# A nanobody against a nickel superoxide dismutase maturation protease

A tryptophan near the C terminus is the landmark of this site. It sits on a strand, in a hydrophobic patch of leucine, isoleucine and methionine side chains bordered by loops rich in lysine and arginine. The target is the nickel-type superoxide dismutase maturation protease of a Candidatus Saccharibacteria bacterium, possibly just one domain of it.

Target sequence: MKKMLYIRRVVGKSMWPILDPEQVVLVMRKRRYREEDVVVILHDGKEKIKRIREEHRGRFDMRGDNPARSTDSRHFGLIEKSDIIGKVIWPRV

Starting nanobody: QVQLQQSGGGLVQAGGSLRLSCAASGRTSGALLVGWFRQAPGKEREFVGGILLSGGVITYADSVRGRFTISRDDAKATVYLQMNSLKPEDTAVYYCATIVDIETDDGQETLEIWGQGTQVTVSS

All structures and binding outcomes here are computational estimates, and none has been measured. Numbering runs sequentially along each chain, without an antibody scheme.

In the starting model, the nanobody's CDR2 meets that tryptophan, target Trp90, through Leu52 and Thr59. In CDR1, Leu32 and Leu33 rest against target Ile7 and Leu26. In CDR3, Ile99 covers target Leu5 and Ile7, while Thr110 and Glu112 hydrogen-bond to the target's N-terminal stretch. Framework residues Phe37, Phe47 and Trp114 add hydrophobic contact, and Glu44, Arg45 and Asp62 meet the basic loops. Each variant makes replacements in the running best nanobody and is compared with it.

## Leu52Val

Leu52Val is classed as neutral for predicted affinity. The shorter CDR2 side chain still lies against target Trp90, so the ring apparently does not need leucine's full reach. The starting design remains the running best.

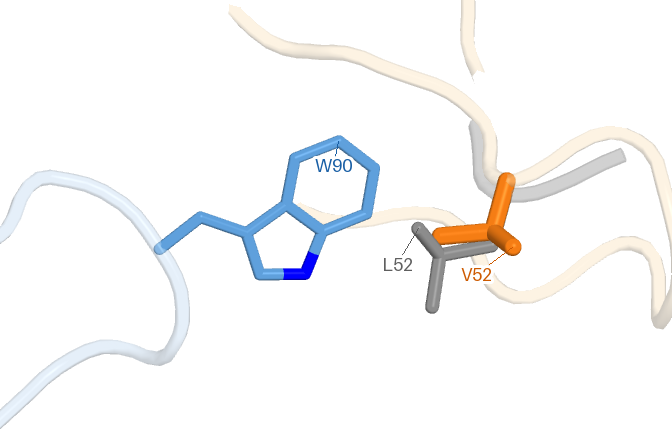
Leu52Val beside target Trp90, with the old side chain in gray, the new one in orange and target residues in blue. Here and below, any dashes link polar atoms that lie close in one sampled model; the discussion ignores those that don't recur across predictions.

## Leu52Glu, Ala97Gly and Ile99Arg

This variant is predicted to bind far worse, and no reliable complex emerges. It puts charges where Leu52 touches target Trp90 and where Ile99 covers target Leu5 and Ile7, and removes the methyl with which Ala97 grazes target Leu5. Burying charge against nonpolar side chains is a plausible cost, though the replacements cannot be judged separately.

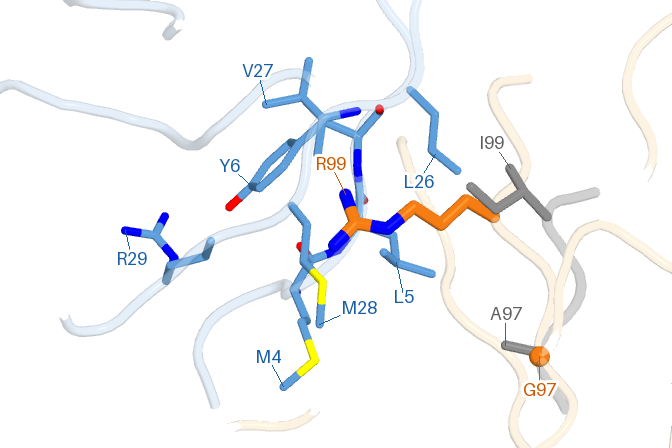
Ile99Arg and Ala97Gly laid onto the earlier pose, near target Met4, Leu5, Tyr6, Leu26 and Met28.

## Leu32His

Leu32His likely makes the binder neither tighter nor looser. The CDR1 leucine rests on target Ile7, whereas histidine finds no lasting partner, and binder Thr110 also loses a hydrogen bond to target Lys3. Neither contact seems essential. The leucine stays.

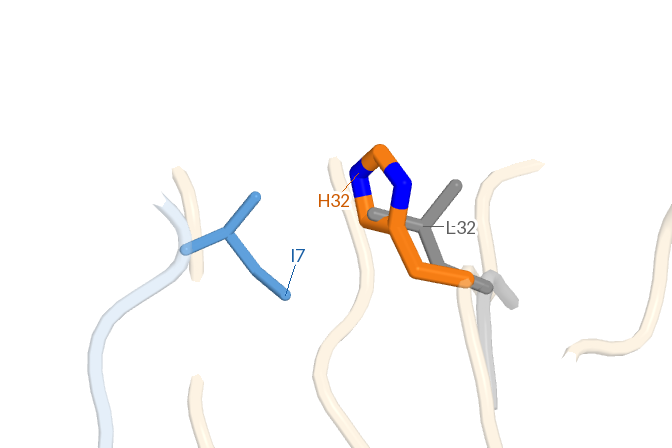
Leu32His near target Ile7.

## Thr59Ser

In predicted binding, Thr59Ser is superior to the running best and is carried forward. Both CDR2 side chains lie against target Trp90, so the contacts do not explain the gain. Serine keeps the hydroxyl and sheds a methyl, which may let the ring settle more comfortably.

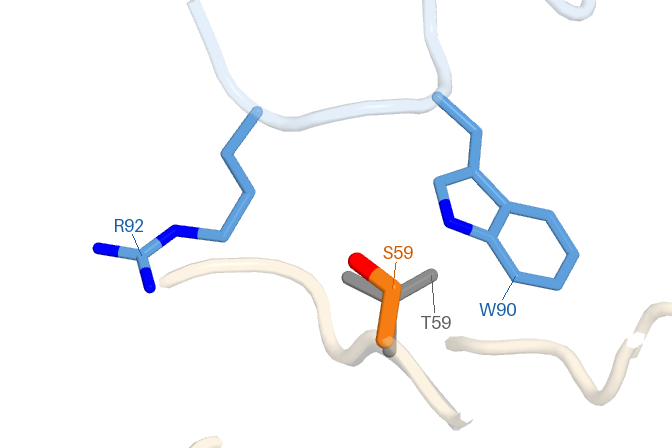
Thr59Ser with target Trp90 and Arg92.

## Leu32Thr, Gly50Met, Ser59Ile and Ile99Leu

The modelled interface of this variant is worse than that of the running best. Gly50 in CDR2 only brushes target Trp90, while methionine reaches both that ring and target Leu26. Binder positions 32, 59 and 99 keep their partners. Elsewhere, however, binder Leu33 loses target Leu26, Phe37 loses target Ile89, and Phe47 loses target Trp90. The added bulk may be displacing established contacts.

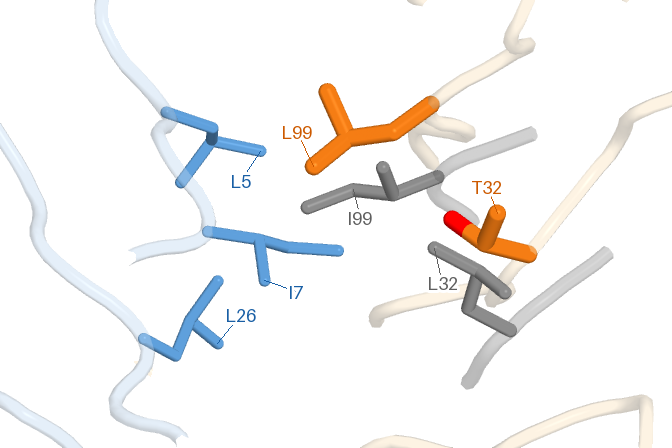
Ile99Leu and Leu32Thr with target Leu5, Ile7 and Leu26.

## Gly50Tyr

With Gly50Tyr, the target is expected to find the nanobody a much looser partner, and the model cannot place it with confidence. This replacement stands alone, so the loss belongs to position 50. Glycine probably leaves room beside target Trp90 that a tyrosine ring would overfill, which also fits the contacts lost in the methionine variant.

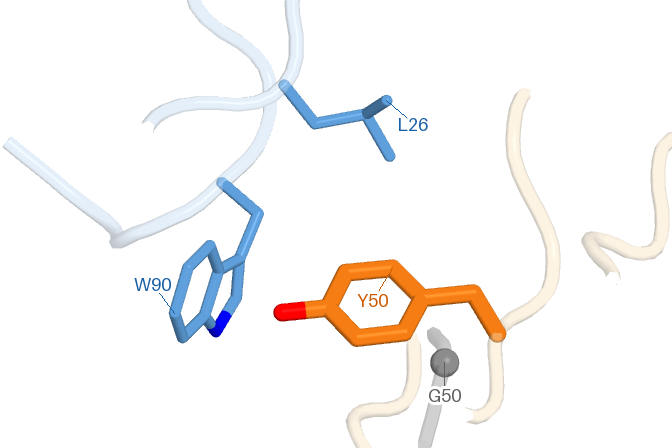
Gly50Tyr with target Leu26 and Trp90.

## Glu112Leu

Glu112Leu is classed as strongly reducing predicted affinity. The CDR3 glutamate lies along target Lys3 and Met4 and hydrogen-bonds to the backbone of Met4 and Leu5. Leucine touches target Leu5 but has no oxygens to accept those bonds. Binder Thr110 again loses a hydrogen bond to target Lys3, but that loss is tolerated with Leu32His, so the glutamate's own interactions are the likelier cause.

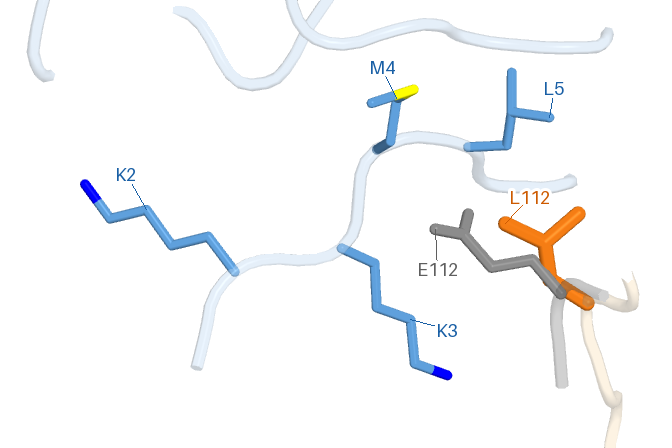
Glu112Leu beside target Lys2, Lys3, Met4 and Leu5.

## Val57Ala, Ile58Thr and Gly107Ser

This variant is predicted to bind better and becomes the running best. CDR2 positions 57 and 58 only skim target Trp90, before and after, and position 107 in CDR3 has no persistent partner with either residue. The contacts offer no explanation. Less hydrophobic bulk at the rim or a change in loop flexibility could contribute.

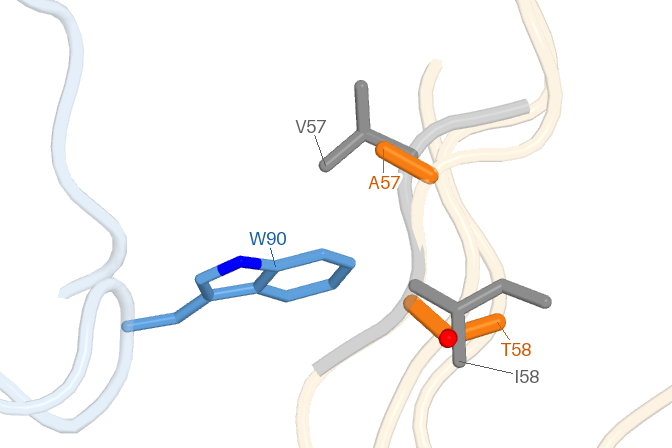
Val57Ala and Ile58Thr near target Trp90.

## Gly50Lys, Leu52Tyr and Thr110Val

Together these likely make a far looser binder, with no dependable binding mode. Lysine brings length and charge to the position where Gly50 brushes target Trp90, and tyrosine enlarges the Leu52 contact with the same ring. Valine removes the hydroxyl Thr110 offers to target Lys3. Given Gly50Tyr, crowding at position 50 is a reasonable suspect.

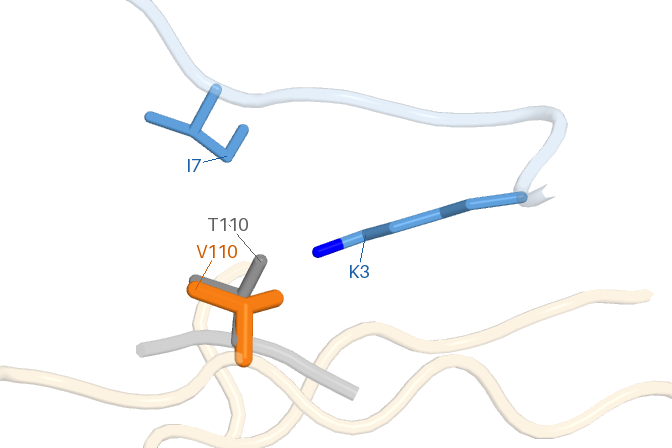
Thr110Val laid onto the earlier pose, with target Lys3 and Ile7.

## Leu33Val

In modelled binding, Leu33Val is inferior to the running best. The CDR1 leucine reaches target Leu26, whereas valine touches target Trp90 instead. Binder Leu32 settles closer to target Ile7, without making up the difference. Leucine's extra length seems to be needed to cover Leu26.

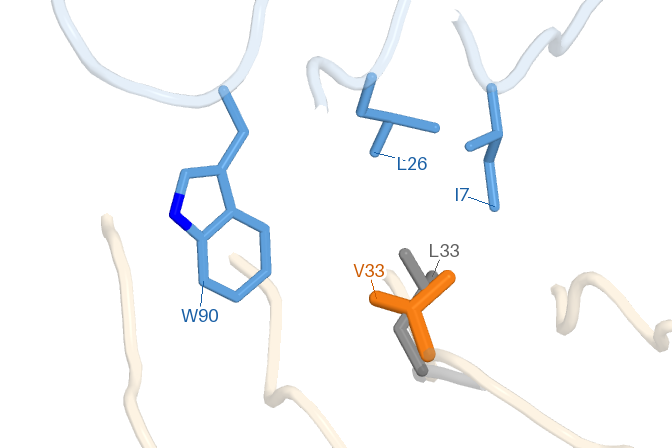
Leu33Val among target Ile7, Leu26 and Trp90.

## Leu32Ala, Leu33Met, Ala57Asn and Ser59Val

The predicted interface here is far worse than that of the running best, and no convincing arrangement is found. Binder Leu32 and Ala57 make only glancing contacts, with target Ile7 and Trp90. The likelier costs are exchanging Leu33 for a flexible methionine against target Leu26 and returning a branched side chain to position 59 beside Trp90, but neither is isolated.

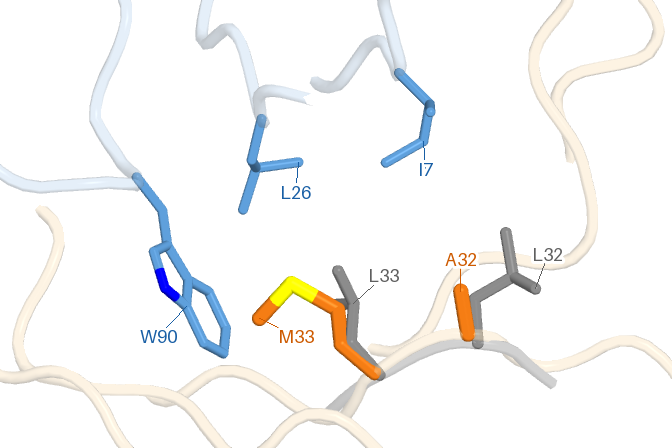
Leu33Met and Leu32Ala laid onto the earlier pose, with target Ile7, Leu26 and Trp90.

## Leu52Val, Ala57Phe and Glu112Trp

With these replacements, the target is expected to find the nanobody a much weaker partner. The binder also docks differently. Its residues 52 and 57 leave target Trp90 for Ile7, which Phe57 only grazes, while Trp112 lies against target Ile89 and Trp90, with the glutamate's bonds to the Met4 and Leu5 backbone gone. Since Leu52Val alone is neutral, suspicion falls on the new aromatics, particularly at position 112.

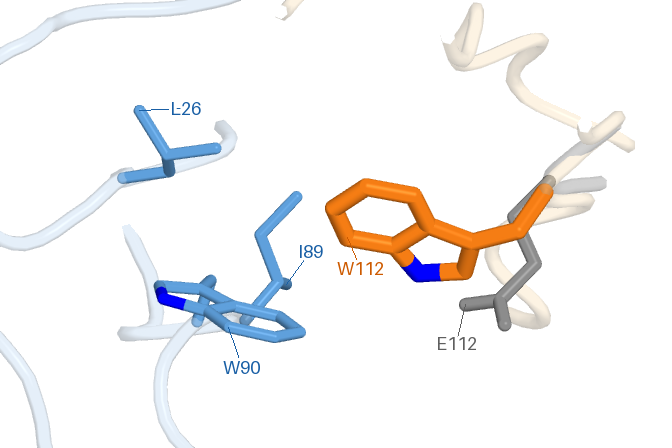
Glu112Trp with target Leu26, Ile89 and Trp90, the old binder laid onto the new pose.

## Gly50Leu, Thr58Val, Ile99Tyr and Glu112Tyr

This combination is classed as sharply lowering predicted affinity, and it yields no trustworthy complex. It fills the space at Gly50 beside target Trp90 and removes the Glu112 carboxylate from the target backbone, both positions where single replacements are costly. The effects of a ring at position 99, against target Leu5 and Ile7, and of valine at peripheral position 58 cannot be separated from those.

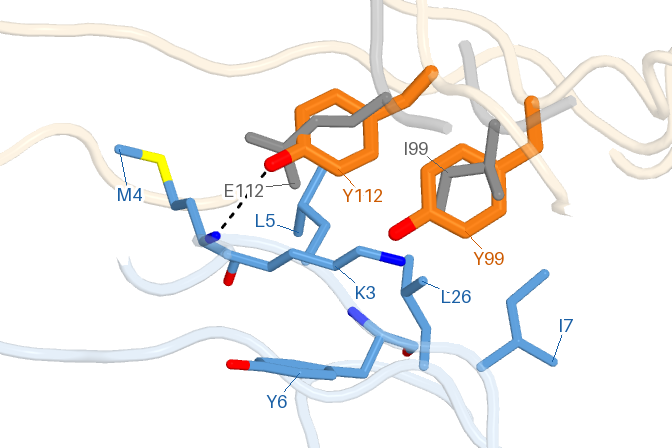
Glu112Tyr and Ile99Tyr with target Lys3, Met4, Leu5, Tyr6, Ile7 and Leu26.

## Gly50Ser, Leu52Thr, Ser59Tyr and Ile99Thr

This variant is predicted to bind much worse, and its placement on the target is uncertain. The CDR2 replacements all border target Trp90, adding hydroxyls at positions 50 and 52 and a large ring at 59. Threonine at 99 offers less hydrophobic surface to target Leu5 and Ile7. Crowding and poorly satisfied polar groups could both contribute.

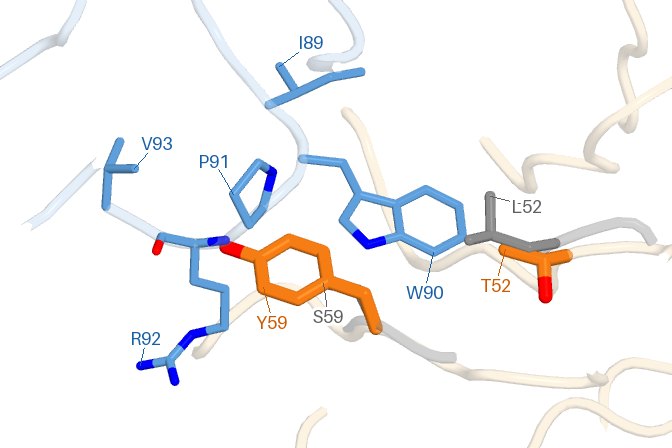
Ser59Tyr and Leu52Thr laid onto the earlier pose, beside target Ile89, Trp90, Pro91, Arg92 and Val93.

## Gly30Ser, Leu52Ala, Ile99Leu and Asp105Phe

These replacements likely make a tighter binder, and all are carried forward. Ala52 retains only a light touch on target Trp90, and Leu99 covers target Leu5 and Ile7 as isoleucine does. Binder positions 30 in CDR1 and 105 in CDR3 have no stable contact before or after. Framework Glu44 gains a salt bridge to target Arg31, perhaps through a small shift in seating. No single replacement can take the credit, and Ile99Leu also appears in an earlier, poorer variant.

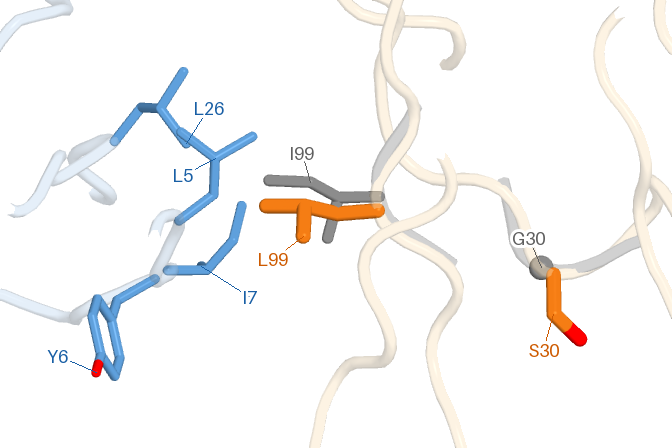
Ile99Leu and Gly30Ser with target Leu5, Tyr6, Ile7 and Leu26.

## Leu33Phe, Gly50Leu, Ser59Thr and Leu99Ile

In predicted binding, this variant is far inferior to the running best. Binder Leu33 by now touches both target Leu26 and Trp90, and phenylalanine keeps only Leu26. Leu50 presses against Trp90, Thr59 stays on it, and Ile99 adds target Tyr6 to its partners. Meanwhile the framework lets go: Phe47 loses target Trp90, Glu44 its salt bridge to target Arg31, and Arg45 its backbone hydrogen bond to target Lys30. As in the Gly50Met variant, extra bulk near the tryptophan may be levering the framework away.

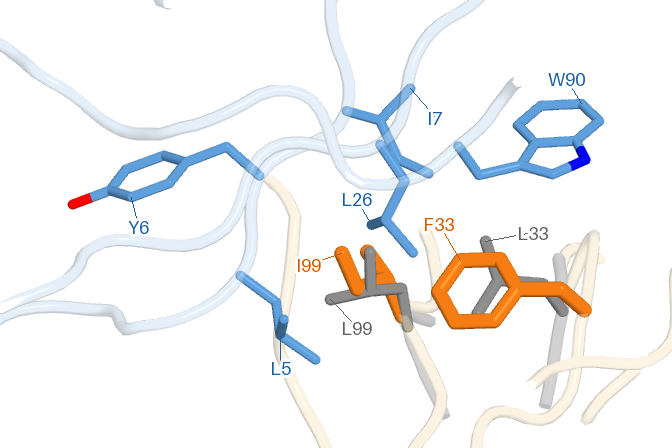
Leu99Ile and Leu33Phe with target Leu5, Tyr6, Ile7, Leu26 and Trp90.

## Leu32Ser, Leu33Val, Ala52Ser and Ala97Trp

The computed outcome for this variant is far worse than for the running best, with no credible docked structure. Leu33Val, already unfavorable alone, shortens the side chain lying against target Leu26 and Trp90. The serines replace light nonpolar contacts with target Ile7 and Trp90. Tryptophan at CDR3 position 97, where alanine just reaches target Leu5, may simply not fit.

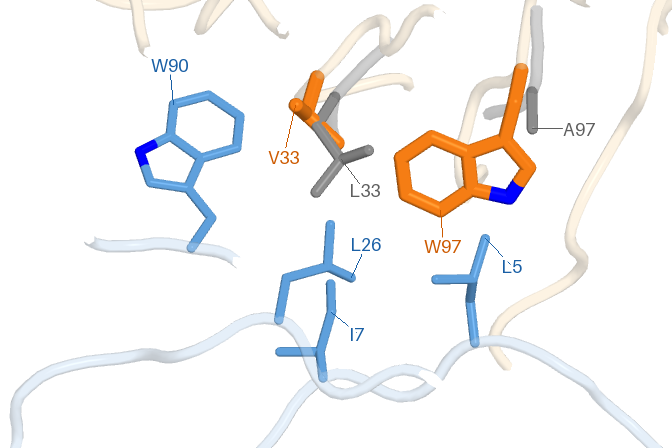
Leu33Val and Ala97Trp laid onto the earlier pose, with target Leu5, Ile7, Leu26 and Trp90.

## The best design

The overall best carries Gly30Ser, Leu52Ala, Val57Ala, Ile58Thr, Thr59Ser, Ile99Leu, Asp105Phe and Gly107Ser. It is predicted to bind far better than the starting nanobody, and its interface is modelled with confidence.

Final nanobody: QVQLQQSGGGLVQAGGSLRLSCAASGRTSSALLVGWFRQAPGKEREFVGGIALSGGATSYADSVRGRFTISRDDAKATVYLQMNSLKPEDTAVYYCATLVDIETFDSQETLEIWGQGTQVTVSS

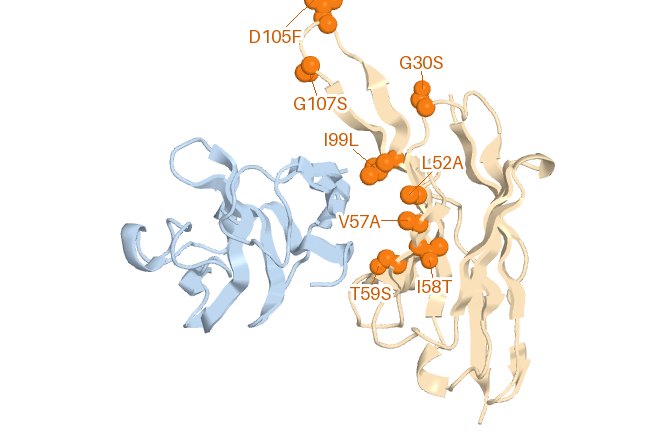
The whole final complex, with the target in pale blue, the binder in pale orange and side chains that differ from the start as orange spheres.

## What this target wants

The predictions favor room around target Trp90: glycine at binder position 50, serine at 59, and a small or medium aliphatic residue at 52. Across the rest of the hydrophobic patch, they favor leucine at 33 against target Leu26 and leucine or isoleucine at 99 against target Leu5 and Ile7. At the edge, they favor glutamate at 112, bonding to the backbone of target Met4 and Leu5, with Thr110 alongside at target Lys3. Position 32 appears more forgiving.

The framework carries much of the modelled interface, although no variant alters it. Phe37 lies against target Leu5, Met28 and Ile89, Phe47 against Ile89 and Trp90, and Trp114 against Met4 and Leu5. Among the target's basic loops, binder Glu44 pairs with Lys30 and Arg31, binder Arg45 bonds through its backbone to Lys30, and binder Asp62 pairs with Arg92, despite the like charge of binder Arg65 nearby.

The predictions argue most directly against bulk at binder position 50, a shorter side chain at 33 and loss of the carboxylate at 112. On the weaker evidence of combined replacements, they also disfavor charges in the hydrophobic patch and large rings at 52, 59, 97 or 99.